Designing a minibinder against a MoaD/ThiS family protein

The target is a MoaD/ThiS family protein from Streptomycetaceae, possibly one domain of it. Its binding site runs across hydrophobic strand residues and onto nearby loops and helices, with several arginines around it.

Target sequence: MALLEVRSRTVGVPGGPAVPAVWLEVAAAETGAGGGGGDGDALTLREIVRRAVRAQFTAAGSAGGVQAESEARRSVGAQFRADRERAEPVGDAAAEEERALAAVGGGLVAVFMGGRRLECLDEQVPVREGDRITFLRLTALAGG

Starting binder, 68 residues: MEFLRAYLSQLTEAELEELLRNVRRWARSAAELEDFEGFEDIREWFREVEREIRRQLRKNRRERRRRQ

Structure prediction before any mutation:
């Protein structure tokens, strides 16, 4: 079992992210750790993104109160939308997962792990305990 | 790339200028962001983004002049 930290950052916004970090539990068979057992079975970037969004959505649902939950879910959805694209109050994690995949695959959101950019949704991503992936998006916030 | 260019094409000139300032600020301090150890790929990404913003600004300025 390895814990993979997922962070979300927005270029130009100093300080903490609007979406709290989540940690993914990656089974030993899924880490792709070199040599021994799990080789060839590493998770794809696609699957990591899906799990990350699901975990973020689940964490947002644990916010105390209906208004706080709604705001947290909007923040999760906003990660993967252009600034002018409407962020609907959606209770469907699967729809947000597909949106995230489109955003990453289309280059709207960049994904980095240890300073390396992950660009291909089908690439296998070896995971070690304590690894971190960062979703990085652009915004022209409030300048408008 | 296609989504990035589509996104940038929707921004006003003022928004593009603000985005460019933010990208430059982060590019200068990228080594200080703990998330991005071994930061060569993120520096390349910032350069790519900066190039695309400048391209969009030039396009918008040409279109404005053509209308005059």
């Amino acid at each position: 079992m390895a814990l993979l930290e997922v962070r979300s950052r927005t270029v130009g916004v100093p300080g903490g992210p609007a979406v709290p970090a989540v940690w993914l539990e990656v089974a030993a068979a899924e880490t792709g750790a070199g040599g021994g057992g799990g080789d060839g079975d590493a998770l794809t970037l696609r699957e990591i993104v899906r799990r990350a969004v699901r975990a973020q959505f689940t964490a947002a649902g644990s916010a105390g109160g209906v208004q706080a939950e709604s705001e947290a879910r909007r923040s999760v959805g906003a990660q993967f939308r252009a600034d002018r694209e409407r962020a609907e109050p959606v209770g469907d994690a699967a729809a947000e997962e597909e949106r995230a995949l489109a955003a990453v695959g289309g280059g709207l959101v960049a994904v980095f792990m240890g300073g390396r950019r992950l660009e291909c949704l089908d690439e296998q991503v070896p995971v070690r305990e304590g690894d971190r992936i960062t979703f990085l998006r652009l915004t022209a916030l409030a300048g408008g | 790339m296609e989504f990035l260019r589509a996104y940038l094409s929707q921004l006003t000139e003022a928004e593009l200028e603000e985005l460019l300032r933010n990208v430059r600020r982060w590019a200068r301090s990228a080594a200080e962001l703990e998330d991005f150890e071994g930061f060569e790929d993120i520096r390349e990404w910032f350069r790519e983004v900066e190039r695309e913003i400048r391209r969009q600004l030039r396009k918008n300025r040409r279109e404005r002049r053509r209308r005059q």

Every structure here is computed, and every outcome reflects a prediction about the interface rather than a measurement of binding. All substitutions are in the binder, and the target's residues are marked as such. Each variant is compared with the parent sequence, the best design so far, and replaces it only by coming out ahead.

1. Problem: What does E to Q at position 2, in the first helix, do? Solution: Predicted binding is unchanged. Both side chains only graze target G106, so the charge removed seems to have little role at the interface.

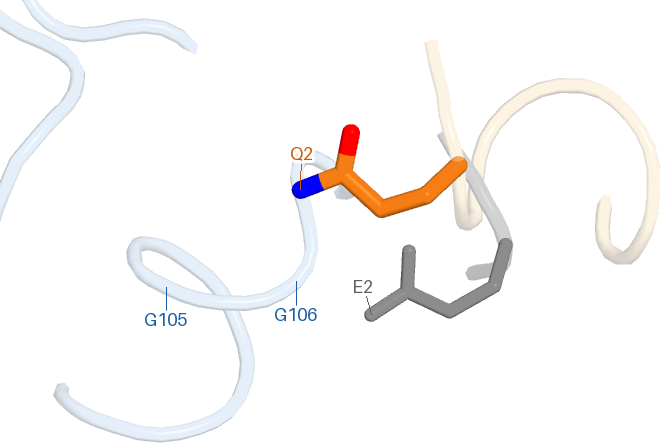
E to Q at position 2 near target G105 and G106, with the old side chain gray, the new one orange and target residues blue. Dashes in these pictures mark polar contacts in a single prediction; the discussion ignores those that don't recur across predictions.

2. Problem: How does F to Y at loop position 36 fare? Solution: Predicted affinity falls. F36 rests on target F112 and T134, whereas the variant cannot be placed reliably. The added hydroxyl may be unwelcome on that largely nonpolar patch, but there are no dependable new contacts to confirm this.

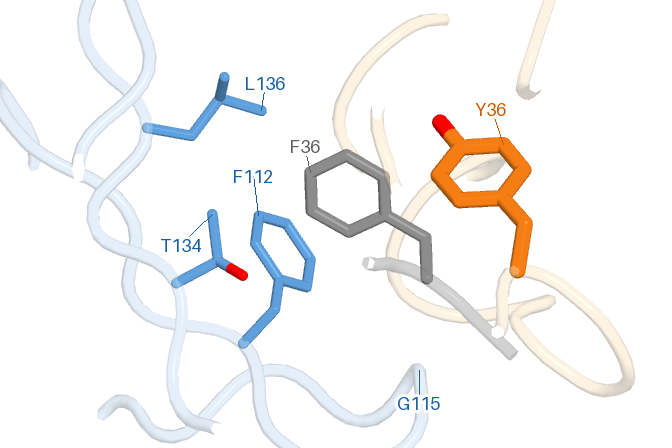
F to Y at position 36, with target F112, T134 and L136.

3. Problem: What follows from E to L at position 34, D to Y at 35 and G to H at 38, all in that loop? Solution: The variant comes out behind in the prediction, and its placement is uncertain. E34 and G38 hardly engage the target, but D35 forms salt bridges with target R7, R9 and R132, which tyrosine cannot do. That is a plausible cost, though not an isolated one.

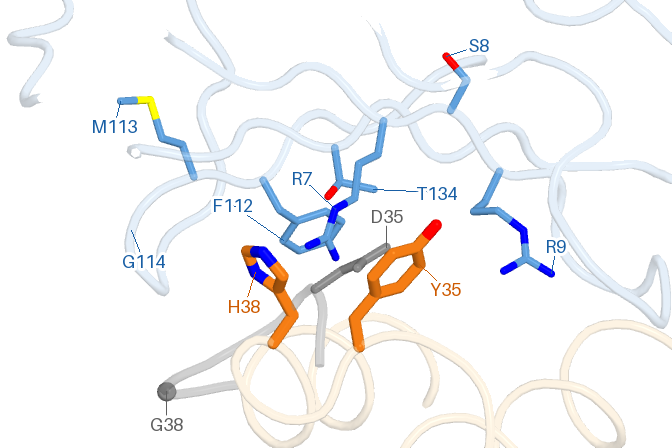
D to Y at position 35 and G to H at 38, with target R7, R9, F112 and M113.

4. Problem: What about N to H at position 22 and W to N at 26, in the second helix, with E to F at 34? Solution: Predicted affinity holds level. H22 keeps the contact with target G12, while the smaller N26 keeps target V11 but gives up T10 and G12. F34 reaches target T134 and L136, and D35 loses its bridges to target R7 and R9. Gains and losses may cancel.

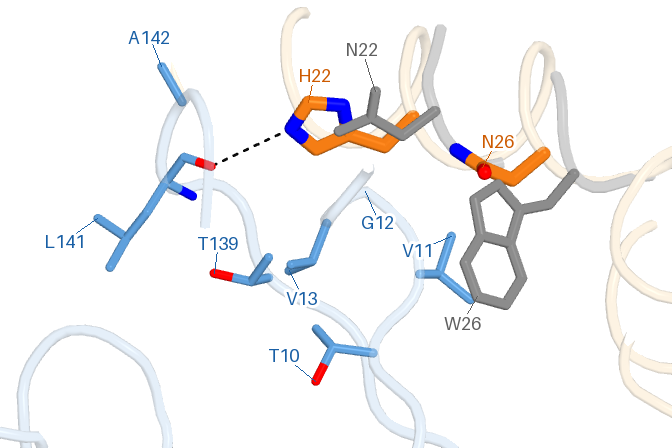
W to N at position 26 and N to H at 22, with target T10, V11 and G12.

5. Problem: What is the effect of F to M at position 3, in the first helix? Solution: Predicted affinity rises, and M3 enters the parent sequence. Methionine preserves the packing on target A102 and G106 and the backbone hydrogen bond to the latter, and adds target A103 and L108. A flexible chain probably follows this surface better than a rigid ring.

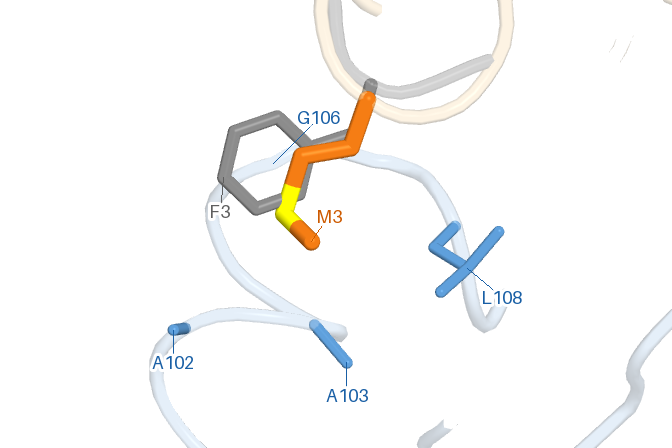
F to M at position 3, with target A102, A103, G106 and L108.

6. Problem: How does W to N at position 26 combine with D to P at 41 and W to Y at 45, the latter two in the third helix? Solution: Predicted binding stays about the same. N26 retains only target V11, P41 loses aspartate's hydrogen bond to the target R117 backbone, and Y45 falls short of target L138. F46 gains target L136, but the contacts do not fully explain why the losses are tolerated.

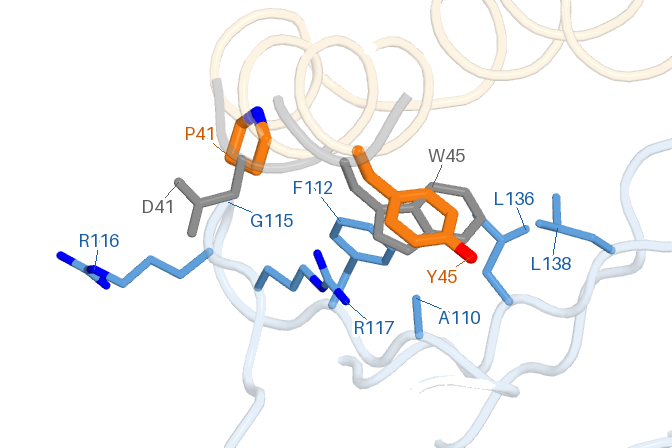
W to Y at position 45 and D to P at 41, with target F112, R116, R117 and L138.

7. Problem: What comes of D to P at position 41, I to V at 42 and E to I at 48? Solution: The modelled interface improves, and all three are kept. P41 lies against target F112, G115 and R116, and V42 stays on target F112 while F46 takes over its contact with target L136. The hydrogen bond from D41 and salt bridge from E48 to target R117 both vanish, suggesting that nonpolar packing can outweigh them.

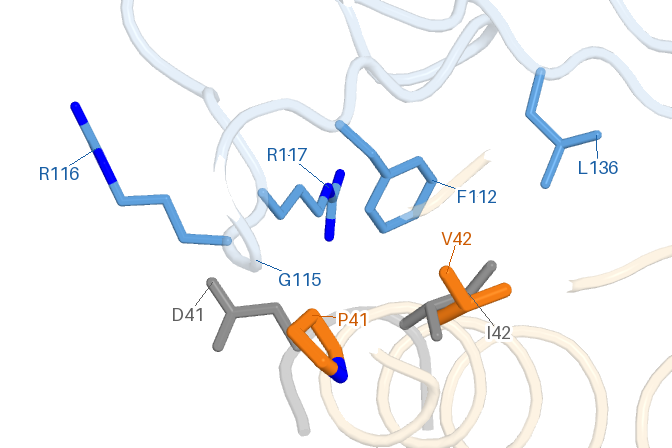
D to P at position 41 and I to V at 42, with target F112, G115, R116 and L136.

8. Problem: What does W to N at position 26 do alone? Solution: Predicted binding is reduced. The broad indole ring covers target R9, T10, V11 and L136, of which asparagine reaches only V11. F36 also slips off target F112. In this parent sequence, the large side chain appears to supply useful coverage.

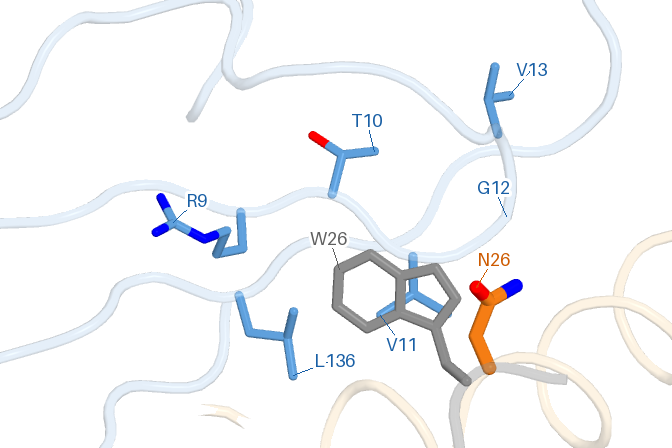
W to N at position 26, with target R9, T10, V11 and L136.

9. Problem: How do E to S at position 2, R to H at 25 and V to Y at 49 fare? Solution: Together they lower predicted affinity. Positions 2 and 25 have little contact before or after, and Y49 sits on target L138 as valine does. The cost may be indirect, since D35 loses its bridge to target R132, E37 its hydrogen bond to target G114, and P41 its packing on target F112.

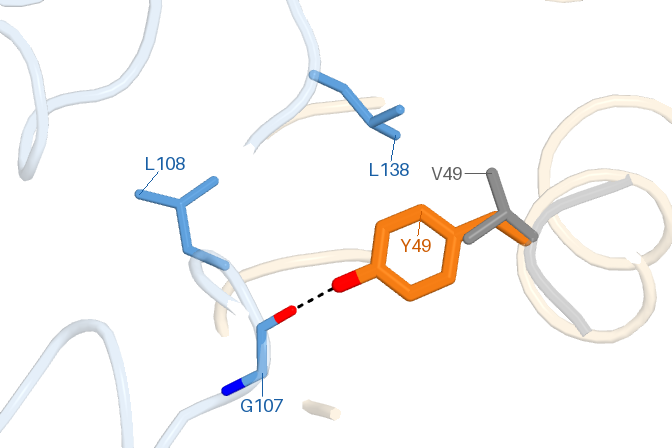
V to Y at position 49, with target G107, L108 and L138.

10. Problem: What happens with L to H at position 19 and N to T at 22, in the second helix? Solution: The modelled interface deteriorates. H19 keeps target L138 and adds a hydrogen bond to the target T139 backbone, while T22 shifts from target G12 to V11 and L141. Contacts elsewhere with target A140, R9 and R132 disappear, perhaps outweighing the local gains.

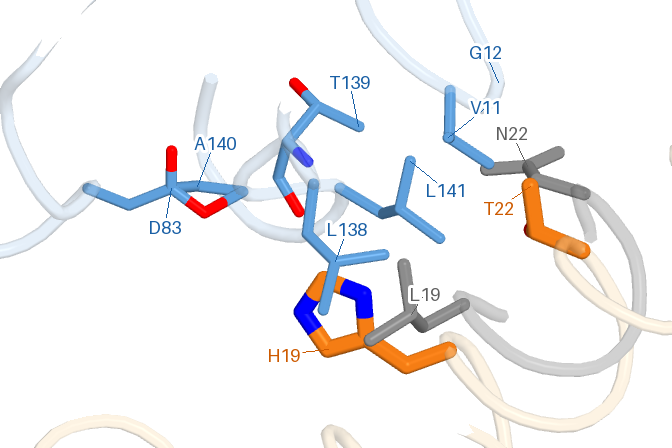
L to H at position 19 and N to T at 22, with target V11, L138, T139 and L141.

11. Problem: What results from E to L at position 2 and W to F at 45? Solution: Predicted affinity falls. Position 2 still only brushes target G106. F45 keeps target A110, F112, R117 and L136 but misses L138, which the binder's L19 also loses. The smaller ring may be too short to span this patch.

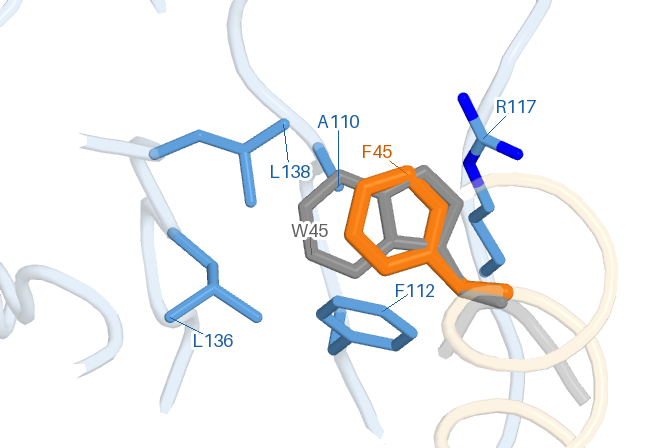
W to F at position 45, with target A110, F112, R117, L136 and L138.

12. Problem: What do E to F at position 34 and G to I at 38 do in the loop? Solution: This variant comes out ahead in the prediction and becomes the parent sequence. Two nearly idle positions now engage the target, F34 at target L136 and I38 at target F112, M113 and T134. The L33 backbone also hydrogen-bonds to target R9. Burying nonpolar surface seems to repay the loss of D35's bridges to target R7 and R9.

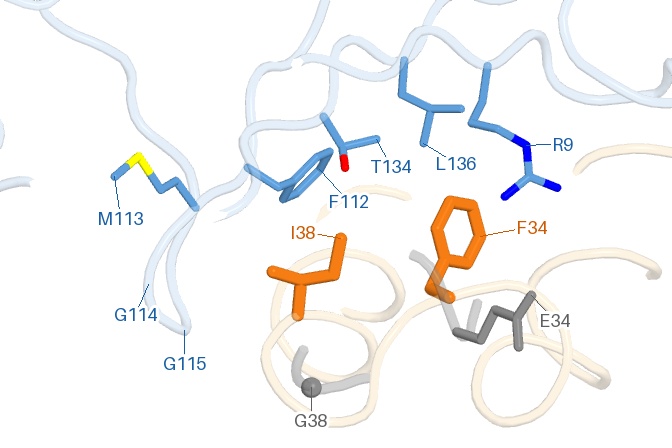
G to I at position 38 and E to F at 34, with target F112, M113, T134 and L136.

13. Problem: What about E to T at position 18, N to R at 22 and F to L at 46? Solution: Predicted affinity rises sharply, and all three carry forward. R22 keeps the contact with target G12 and adds hydrogen bonds to the backbone of target T139 and L141. Position 18 remains marginal, and L46 keeps target V11 but not L136. Arginine's long reach toward loop carbonyls is the likeliest explanation, though it is not tested alone.

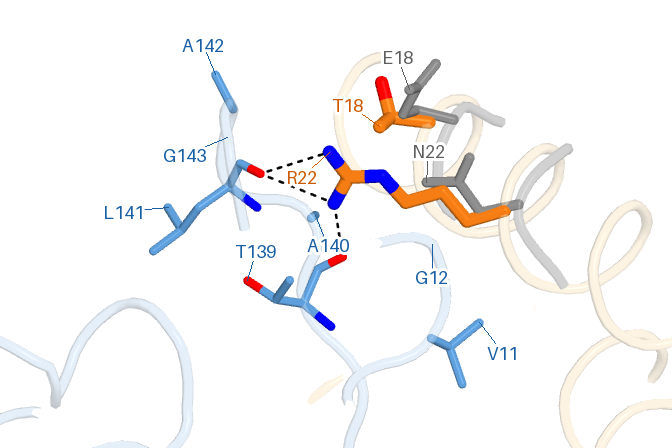
N to R at position 22 and E to T at 18, with target G12, T139, A140 and L141.

14. Problem: How do L to F at position 4, E to Q at 37 and V to Y at 42 fare? Solution: Predicted binding is greatly reduced. F4 turns glancing contacts into packing on target G107 and L138, Y42 extends from target F112 to V11 and L136, and Q37 drifts from target G115. Meanwhile Y7, Q10 and E15 lose packing on target L138, R84 and A140, respectively. The bulkier rings may unsettle their neighbours, but the contacts hardly explain so large a drop.

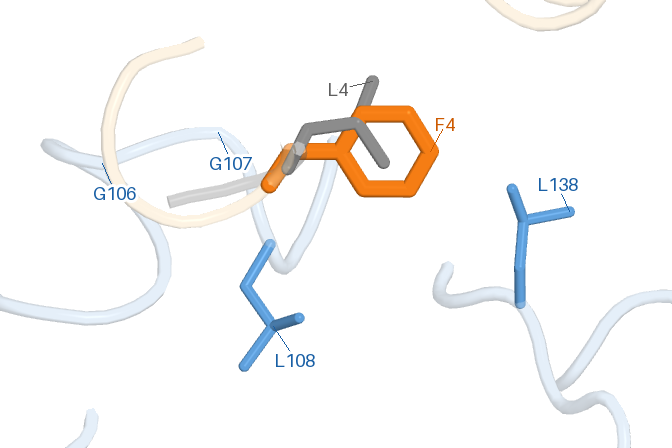
L to F at position 4, with target G106, G107, L108 and L138.

15. Problem: What does W to N at position 26 do in the present parent sequence? Solution: Predicted binding is essentially unchanged, so W26 stays. Asparagine again holds only target V11, giving up R9, T10 and G12. Unlike in variant 8, F34 now covers target R9 and L136, which may make the tryptophan less necessary.

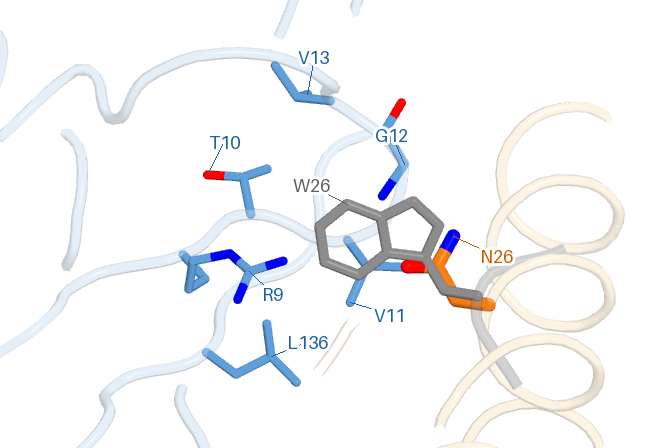
W to N at position 26, with target R9, T10, V11 and G12.

16. Problem: What follows from E to L at position 15, in the second helix, and V to I at 42? Solution: The variant comes out far behind in the prediction. Each position keeps its partner, target A140 and F112 respectively. However, I38 loses target F112 and M113, and Y7 loses target L138. The larger residue at 42 might crowd I38, although the substitution at 15 could also be responsible.

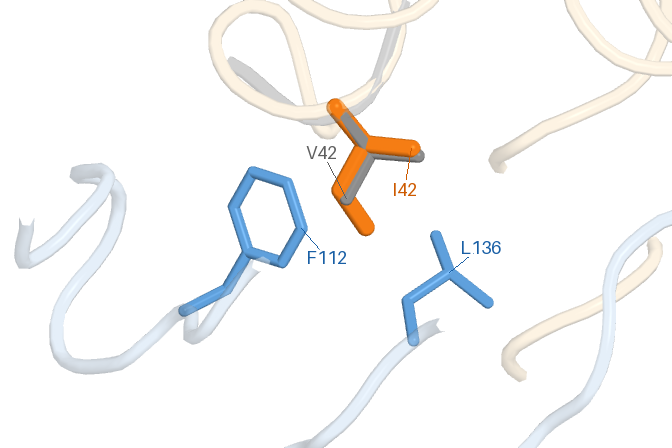
V to I at position 42, with target F112 and L136.

17. Problem: What is the effect of F to K at position 34 and E to P at 37? Solution: The modelled interface deteriorates badly. Lysine abandons the ring's packing on target R9 and L136, P37 makes no lasting contact, and L33 loses its hydrogen bond to target R9. A positive charge probably suits this arginine-rich area poorly, and proline may constrain the loop.

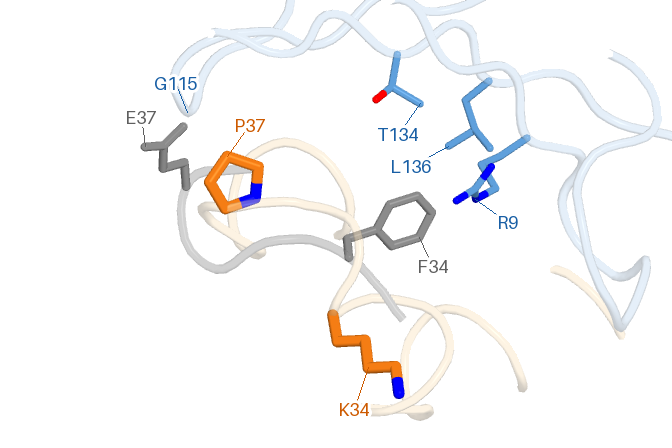
F to K at position 34 and E to P at 37, with target R9, G115 and L136.

18. Problem: What comes of Y to N at position 7, L to E at 19 and W to Y at 45? Solution: Predicted affinity falls steeply. N7 keeps target L108 but loses A82, L138 and the hydrogen bond to D83. E19 and Y45 gain hydrogen bonds to the target backbone, yet both leave target L138. All three helices thus loosen their cover of that leucine, and polar contacts apparently do not compensate.

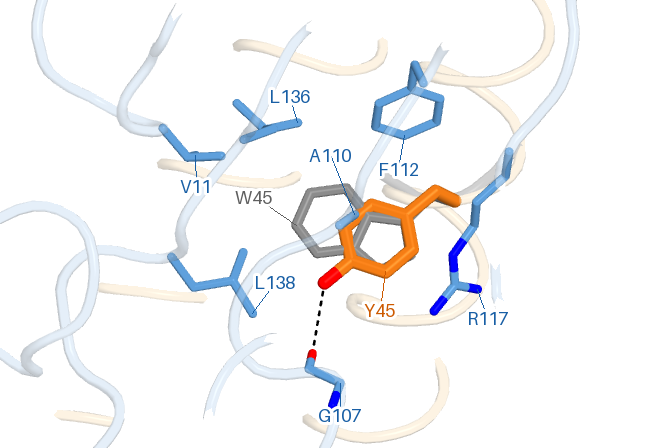
W to Y at position 45, with target G107, F112, L136 and L138.

19. Problem: What happens with R to N at position 22 and P to D at 41? Solution: Predicted binding is much reduced. N22 still touches target G12 but lacks the bonds to the target T139 and L141 backbone. D41 gains a bond to the target R116 backbone while losing target G115, and L46 leaves target V11. This supports the pairing of R22 and P41 without separating their contributions.

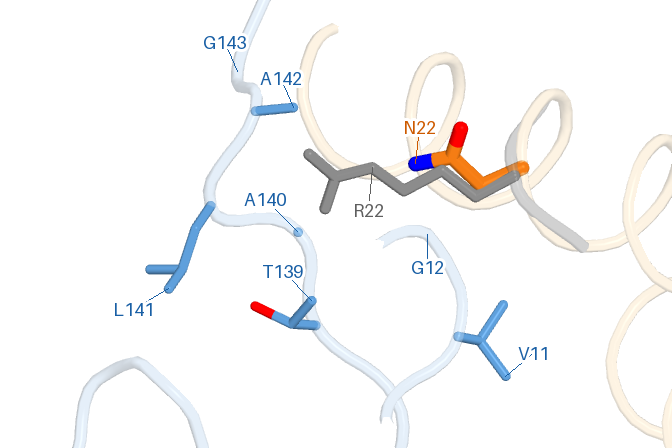
R to N at position 22, with target G12, T139 and L141.

The best design is variant 13, which is far ahead of the start in the prediction and has a confidently modelled interface. Its accumulated substitutions give M3, T18, R22, F34, I38, P41, V42, L46 and I48.

Final sequence: MEMLRAYLSQLTEAELETLLRRVRRWARSAAELFDFEIFEPVREWLRIVEREIRRQLRKNRRERRRRQ

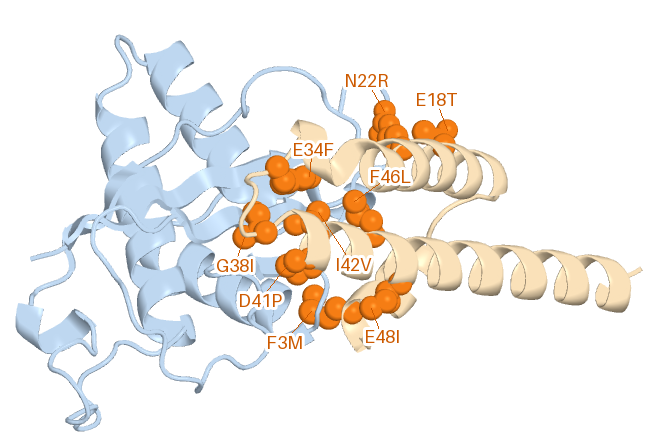
The final complex, with the target pale blue, the binder pale orange and side chains that differ from the start as orange spheres.

The predictions favor broad nonpolar coverage of target F112, L136 and L138. W45 spans all three, supported by an aromatic ring at 34, aliphatic side chains at 19, 38 and 49, and compact proline and valine at 41 and 42. In the first helix they favor flexible methionine at 3, against target A102 and L108, and retain Y7 beside target D83. The favored polar contacts are a long hydrogen-bond donor at 22, reaching the target T139 and L141 backbone, and an acid at 35, facing target R7 and R132. Tryptophan at 26 seems to matter less once F34 is present. Apart from M3, the gains come in groups, so individual credit remains an inference.

The predictions argue against tyrosine at 36 and, from combined substitutions, against lysine at 34, enlarging V42 once I38 is in place, and smaller or more polar residues that uncover target L138. They favor a new hydrogen bond most when the surrounding packing survives.